# Swaps in a minibinder against a dinitrogenase iron-molybdenum cofactor biosynthesis domain-containing protein

Target, from Desulfobacterales: MIKRILIPISGDDVAPRFDLATEVLVILISRNNEIEEERTVVLPGASAEKLCHLILTENIHILICGAIEDEFYQFLKWKKVTIFDSVISSWQNAFDCYLNNTLSPGAILYPRIVENTPYQF

Starting binder: NPVFDFSKMSDEEIRERLREYLRDYPFLLDEVVQVFKEQGGEYTEEIVQKIVEHLIERWKARQ

All structures and binding effects described here were predicted by computation, not measured in a laboratory.

## Trial 1: E42S, K50Q, R58F

When edited by E to S at position 42, K to Q at 50 and R to F at 58, the binder was predicted to bind far less strongly than the starting baseline. Its K50 had formed a salt bridge with target D13, and its R58 a hydrogen bond to the target's S86 backbone. The variant could not be placed reliably, leaving the cause unresolved.

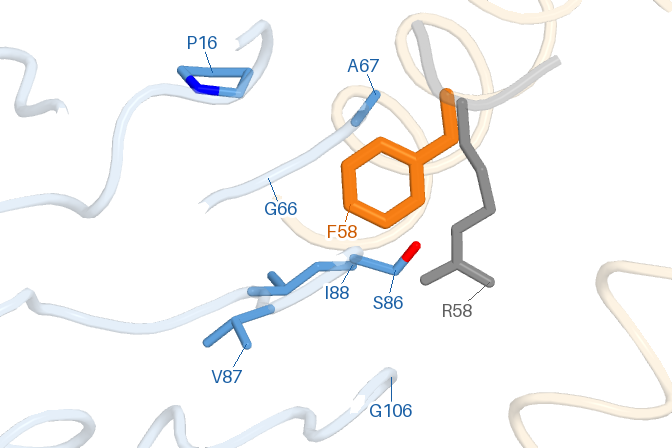
R58F near target S86 and I88, with the old side chain gray, the new orange and target residues blue. Dashes in these pictures mark polar contacts in a single prediction; the text follows the consensus of the predictions, so the two can differ.

## Trial 2: Q39I, H54M, E57D, A61Y

Q to I at position 39, H to M at 54, E to D at 57 and A to Y at 61 were assessed together. The verdict was a large predicted loss. The original residues had collectively touched target P16, R17, I88 and I108. No dependable complex emerged to show which replacement mattered.

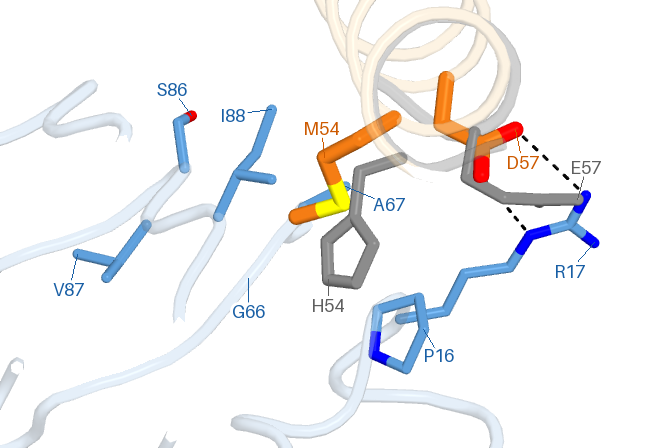
H54M and E57D near target P16, R17 and I88.

## Trial 3: I47H, I51L, K60R

For the variant with I to H at position 47, I to L at 51 and K to R at 60, modelled binding was far weaker than the baseline's. Both isoleucines had rested against target Y110. Polar histidine or differently branched leucine may have disrupted that packing, although the new arrangement was uncertain.

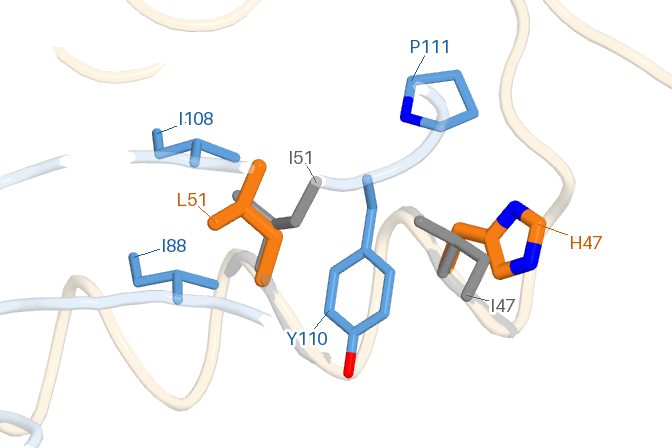
I47H and I51L, superimposed on the earlier design's pose, near target I108 and Y110.

## Trial 4: E42L

E to L at position 42 seemed to leave predicted affinity intact. Unlike the glutamate, leucine touched target I113 and E115, and its backbone hydrogen-bonded to that of I113. Binder Y43 lost contact with target P111, possibly offsetting this. The swap was not kept.

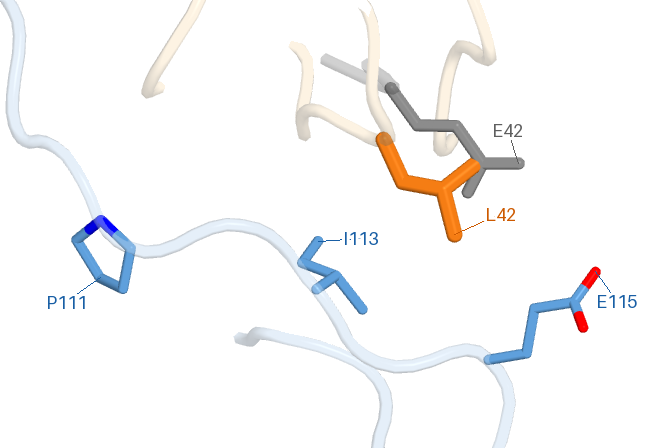
E42L near target P111, I113 and E115.

## Trial 5: E57D

Within the binder, E to D at position 57 decreased computed affinity. The shorter aspartate kept the packing against target P16 and R17 and the salt bridge to R17. Binder A61 reached target A67 while binder Y43 left target P111, an exchange that did not clearly explain the loss.

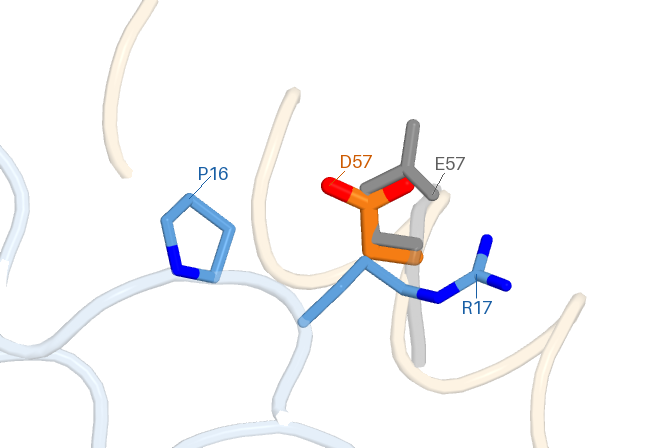
E57D beside target P16 and R17.

## Trial 6: A61V

With A to V at position 61, the binder was predicted to bind more strongly. Alanine had touched only target R17, whereas valine also reached A67, I68 and E69, its extra methyl groups probably filling unused space. This became the baseline.

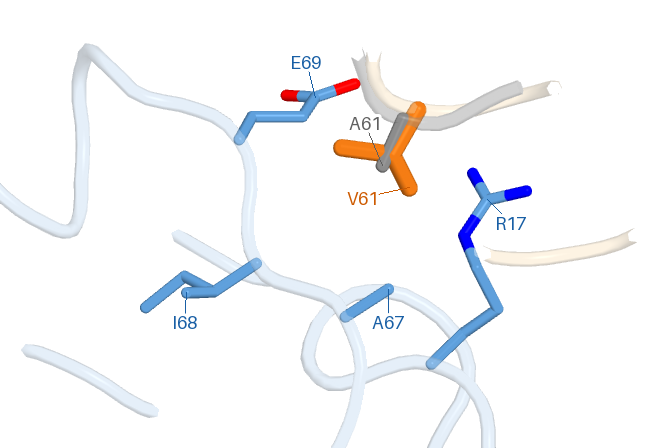
A61V among target R17, A67, I68 and E69.

## Trial 7: E42K, Q49I, E57A, R58I

E to K at position 42, Q to I at 49, E to A at 57 and R to I at 58 were assessed jointly. The verdict was a predicted gain. Binder K42 kept a backbone bond to target I113, already present in this baseline, and added a salt bridge to target E115. Binder I58 traded a hydrogen bond for packing against target A67, S86 and I88, a largely nonpolar patch. Position 57 gave up its salt bridge with target R17, and 49 stayed off the interface. All four swaps were retained, their separate contributions unknown.

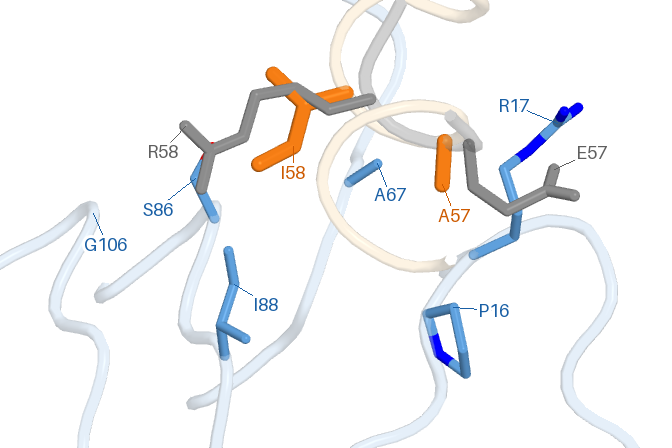
E57A and R58I near target P16, R17, A67, S86 and I88.

## Trial 8: Q39V, I51W, I58A

The variant with Q to V at position 39, I to W at 51 and I to A at 58 had far weaker modelled binding and no trustworthy placement. Tryptophan may have crowded the space beside target I88, I108 and Y110, while alanine presumably surrendered the packing of binder I58.

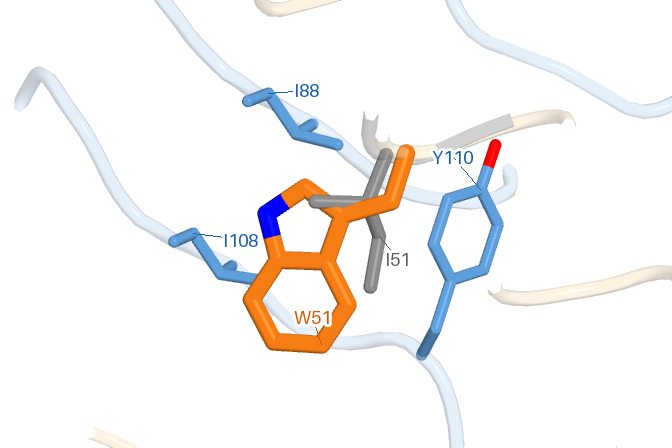
I51W near target I88, I108 and Y110.

## Trial 9: V3L, I51V, L55V, A57S

V to L at position 3, I to V at 51, L to V at 55 and A to S at 57 seemed to diminish predicted affinity sharply. Both new valines lost target I88, and binder V51 also lost target I108, suggesting insufficient reach. Binder L3 only grazed target I113, and the salt bridge to target E115 disappeared.

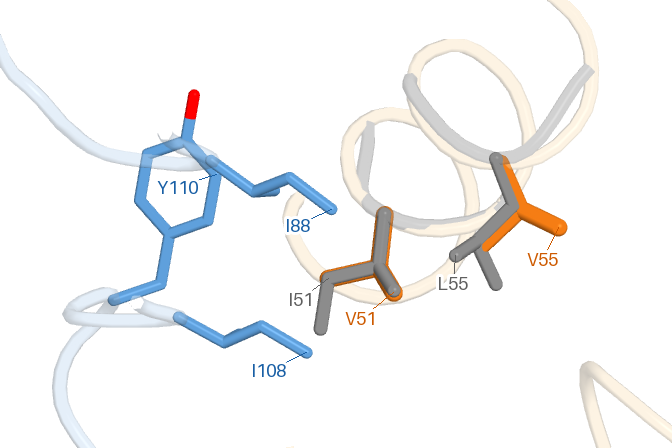
I51V and L55V near target I88, I108 and Y110.

## Trial 10: D11L

Within the binder, D to L at position 11 did not appreciably alter computed affinity. Neither residue engaged the target from this site in the first helix, and the baseline stood.

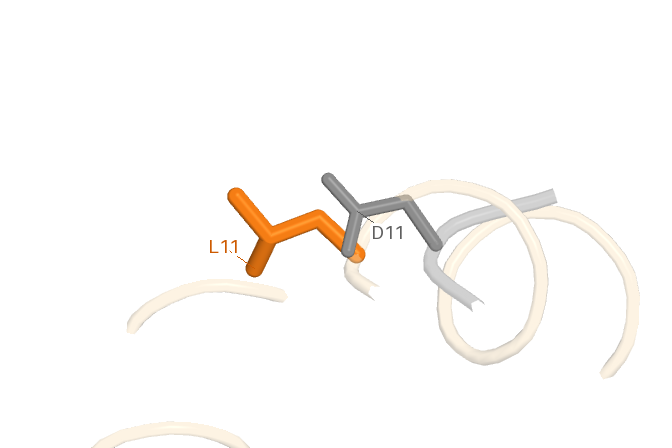
D11L, with no target residue close enough to draw.

## Trial 11: S7D

When edited by S to D at position 7, the binder was predicted to bind more strongly. This loop position made no lasting target contact before or after, so contacts did not explain the gain. The swap was carried forward.

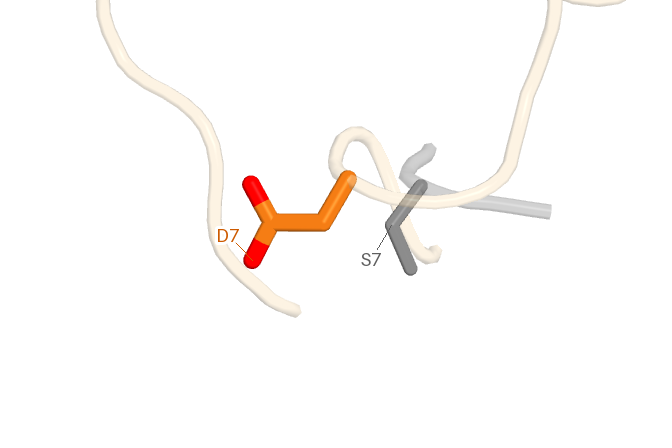
S7D, with no target residue within drawing range.

## Trial 12: K50N

K to N at position 50 was assessed alone. The verdict was a large predicted loss. Lysine had lain against target Y110 and formed a salt bridge with target D13. Asparagine kept Y110 and hydrogen-bonded to it but lost D13, suggesting that lysine's length and charge mattered more than the new bond.

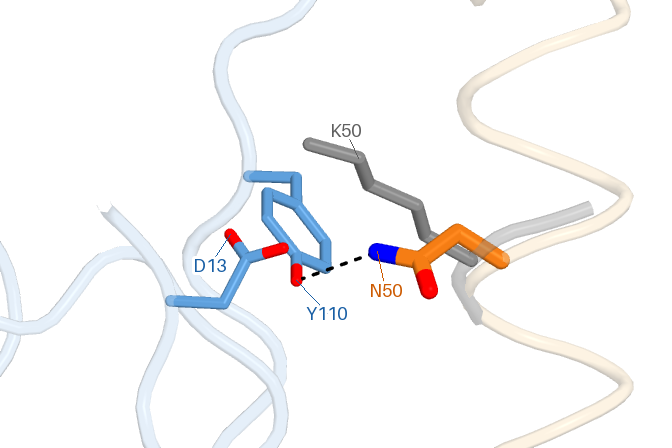
K50N beside target D13 and Y110.

## Trial 13: K42D, H54V, V61I

For K to D at position 42, H to V at 54 and V to I at 61, modelled binding was far weaker than the baseline's. Binder D42 kept its backbone bond but lost the packing on target I113 and the salt bridge to target E115, which it may have repelled. Positions 54 and 61 kept their partners, yet binder A57 lost target P16 and binder I58 lost target I88, so charge may not have acted alone.

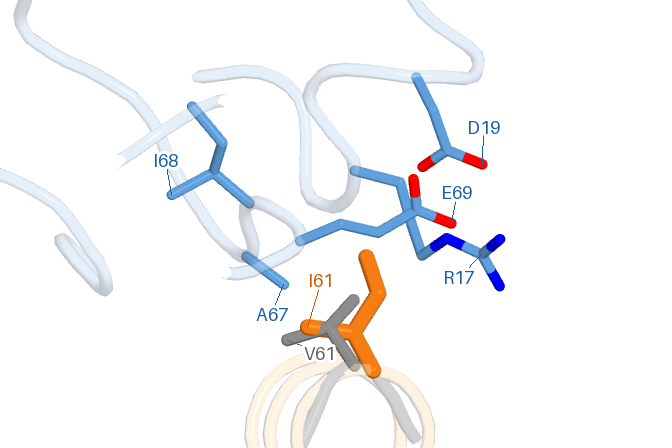
V61I near target R17, A67, I68 and E69.

## Trial 14: V35W, I47F, K50Q, V61Y

V to W at position 35, I to F at 47, K to Q at 50 and V to Y at 61 appeared to diminish predicted affinity greatly. No reliable complex resulted. Crowding by three aromatic side chains and removal of the charge facing target D13 were both plausible causes.

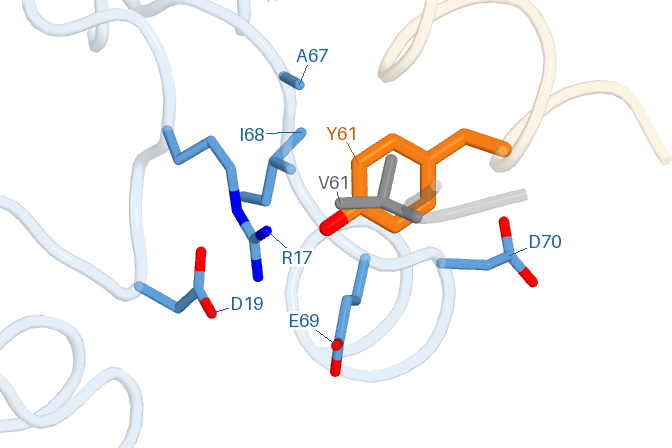
V61Y near target R17, A67, I68 and E69.

## Trial 15: I47M, A57W, R62F

Within the binder, I to M at position 47, A to W at 57 and R to F at 62 greatly decreased computed affinity. Tryptophan may have been too bulky where alanine had met target P16 and R17, but the variant's placement was too uncertain to tell.

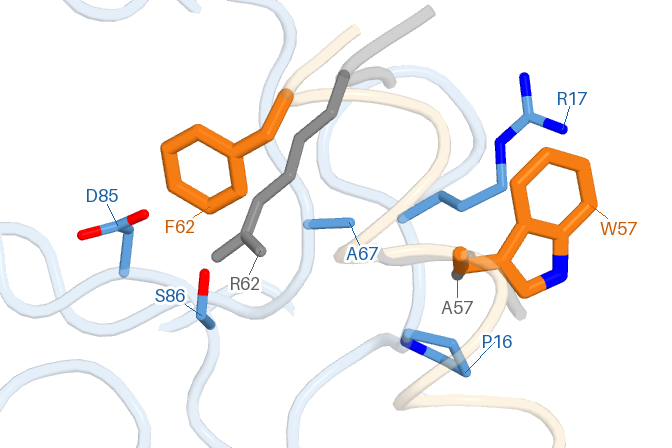
A57W and R62F near target P16, R17 and S86.

## Trial 16: I51V, E53Y, I58V

With I to V at position 51, E to Y at 53 and I to V at 58, the binder was predicted to bind far less strongly. Positions 51 and 53 kept their partners, but binder V58 lost target I88 and only brushed A67 and S86. Thinner hydrophobic packing probably contributed.

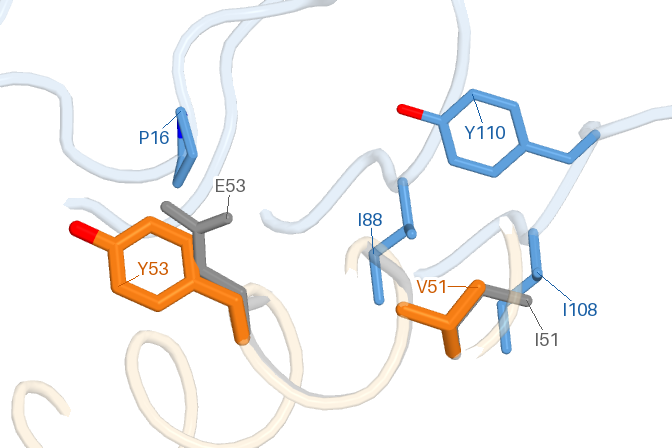
I51V and E53Y near target P16, I88, I108 and Y110.

## Trial 17: R17A, T44P, K60E

R to A at binder position 17, T to P at 44 and K to E at 60 were assessed together. The verdict was a predicted gain. Binder K60 had held a positive charge near target R17, whereas glutamate formed a salt bridge with it, plausibly turning repulsion into attraction. Binder P44 kept contact with target I113, binder Y43 gained target Y110, and binder A17 lay off the interface. No swap was isolated, and all three were kept.

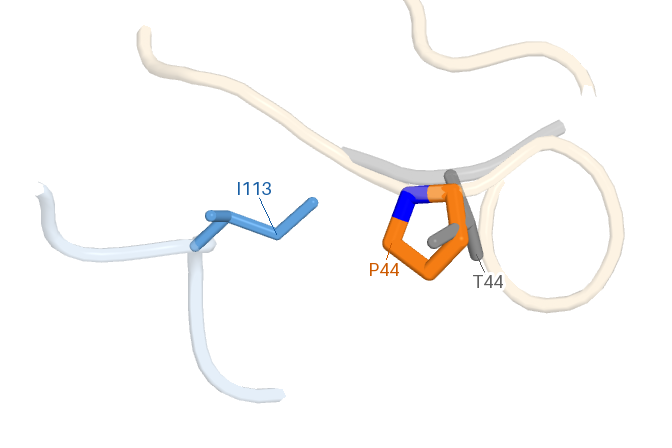
T44P beside target I113.

## The retained swaps

The best design combined trials 6, 7, 11 and 17, and was predicted to bind far better than the start, with a confidently modelled interface.

Final binder: NPVFDFDKMSDEEIREALREYLRDYPFLLDEVVQVFKEQGGKYPEEIVIKIVEHLIAIWEVRQ

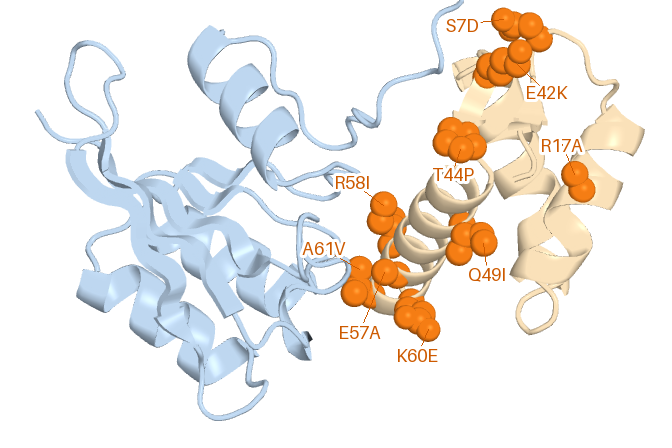
The final complex, target pale blue and binder pale orange, with side chains that differ from the start as orange spheres.

The predictions favored a hydrophobic face on the binder's third helix, set against the target's loops. Binder I47, I51, L55 and I58 together covered target A67, I88, I108 and Y110, binder H54 met target P16 and I88, and valine outperformed alanine at 61. Complementary charges flanked this face: binder K50 for target D13, E60 for target R17, and K42 for target E115, beside a backbone bond to target I113. Of these, only K50 and V61 were supported by single swaps.

The predictions disfavored removing the lysine at 50 and, with less certainty because the swaps came in groups, shrinking 51, 55 or 58, or placing large aromatic residues at 47, 51, 57, 58 or 61.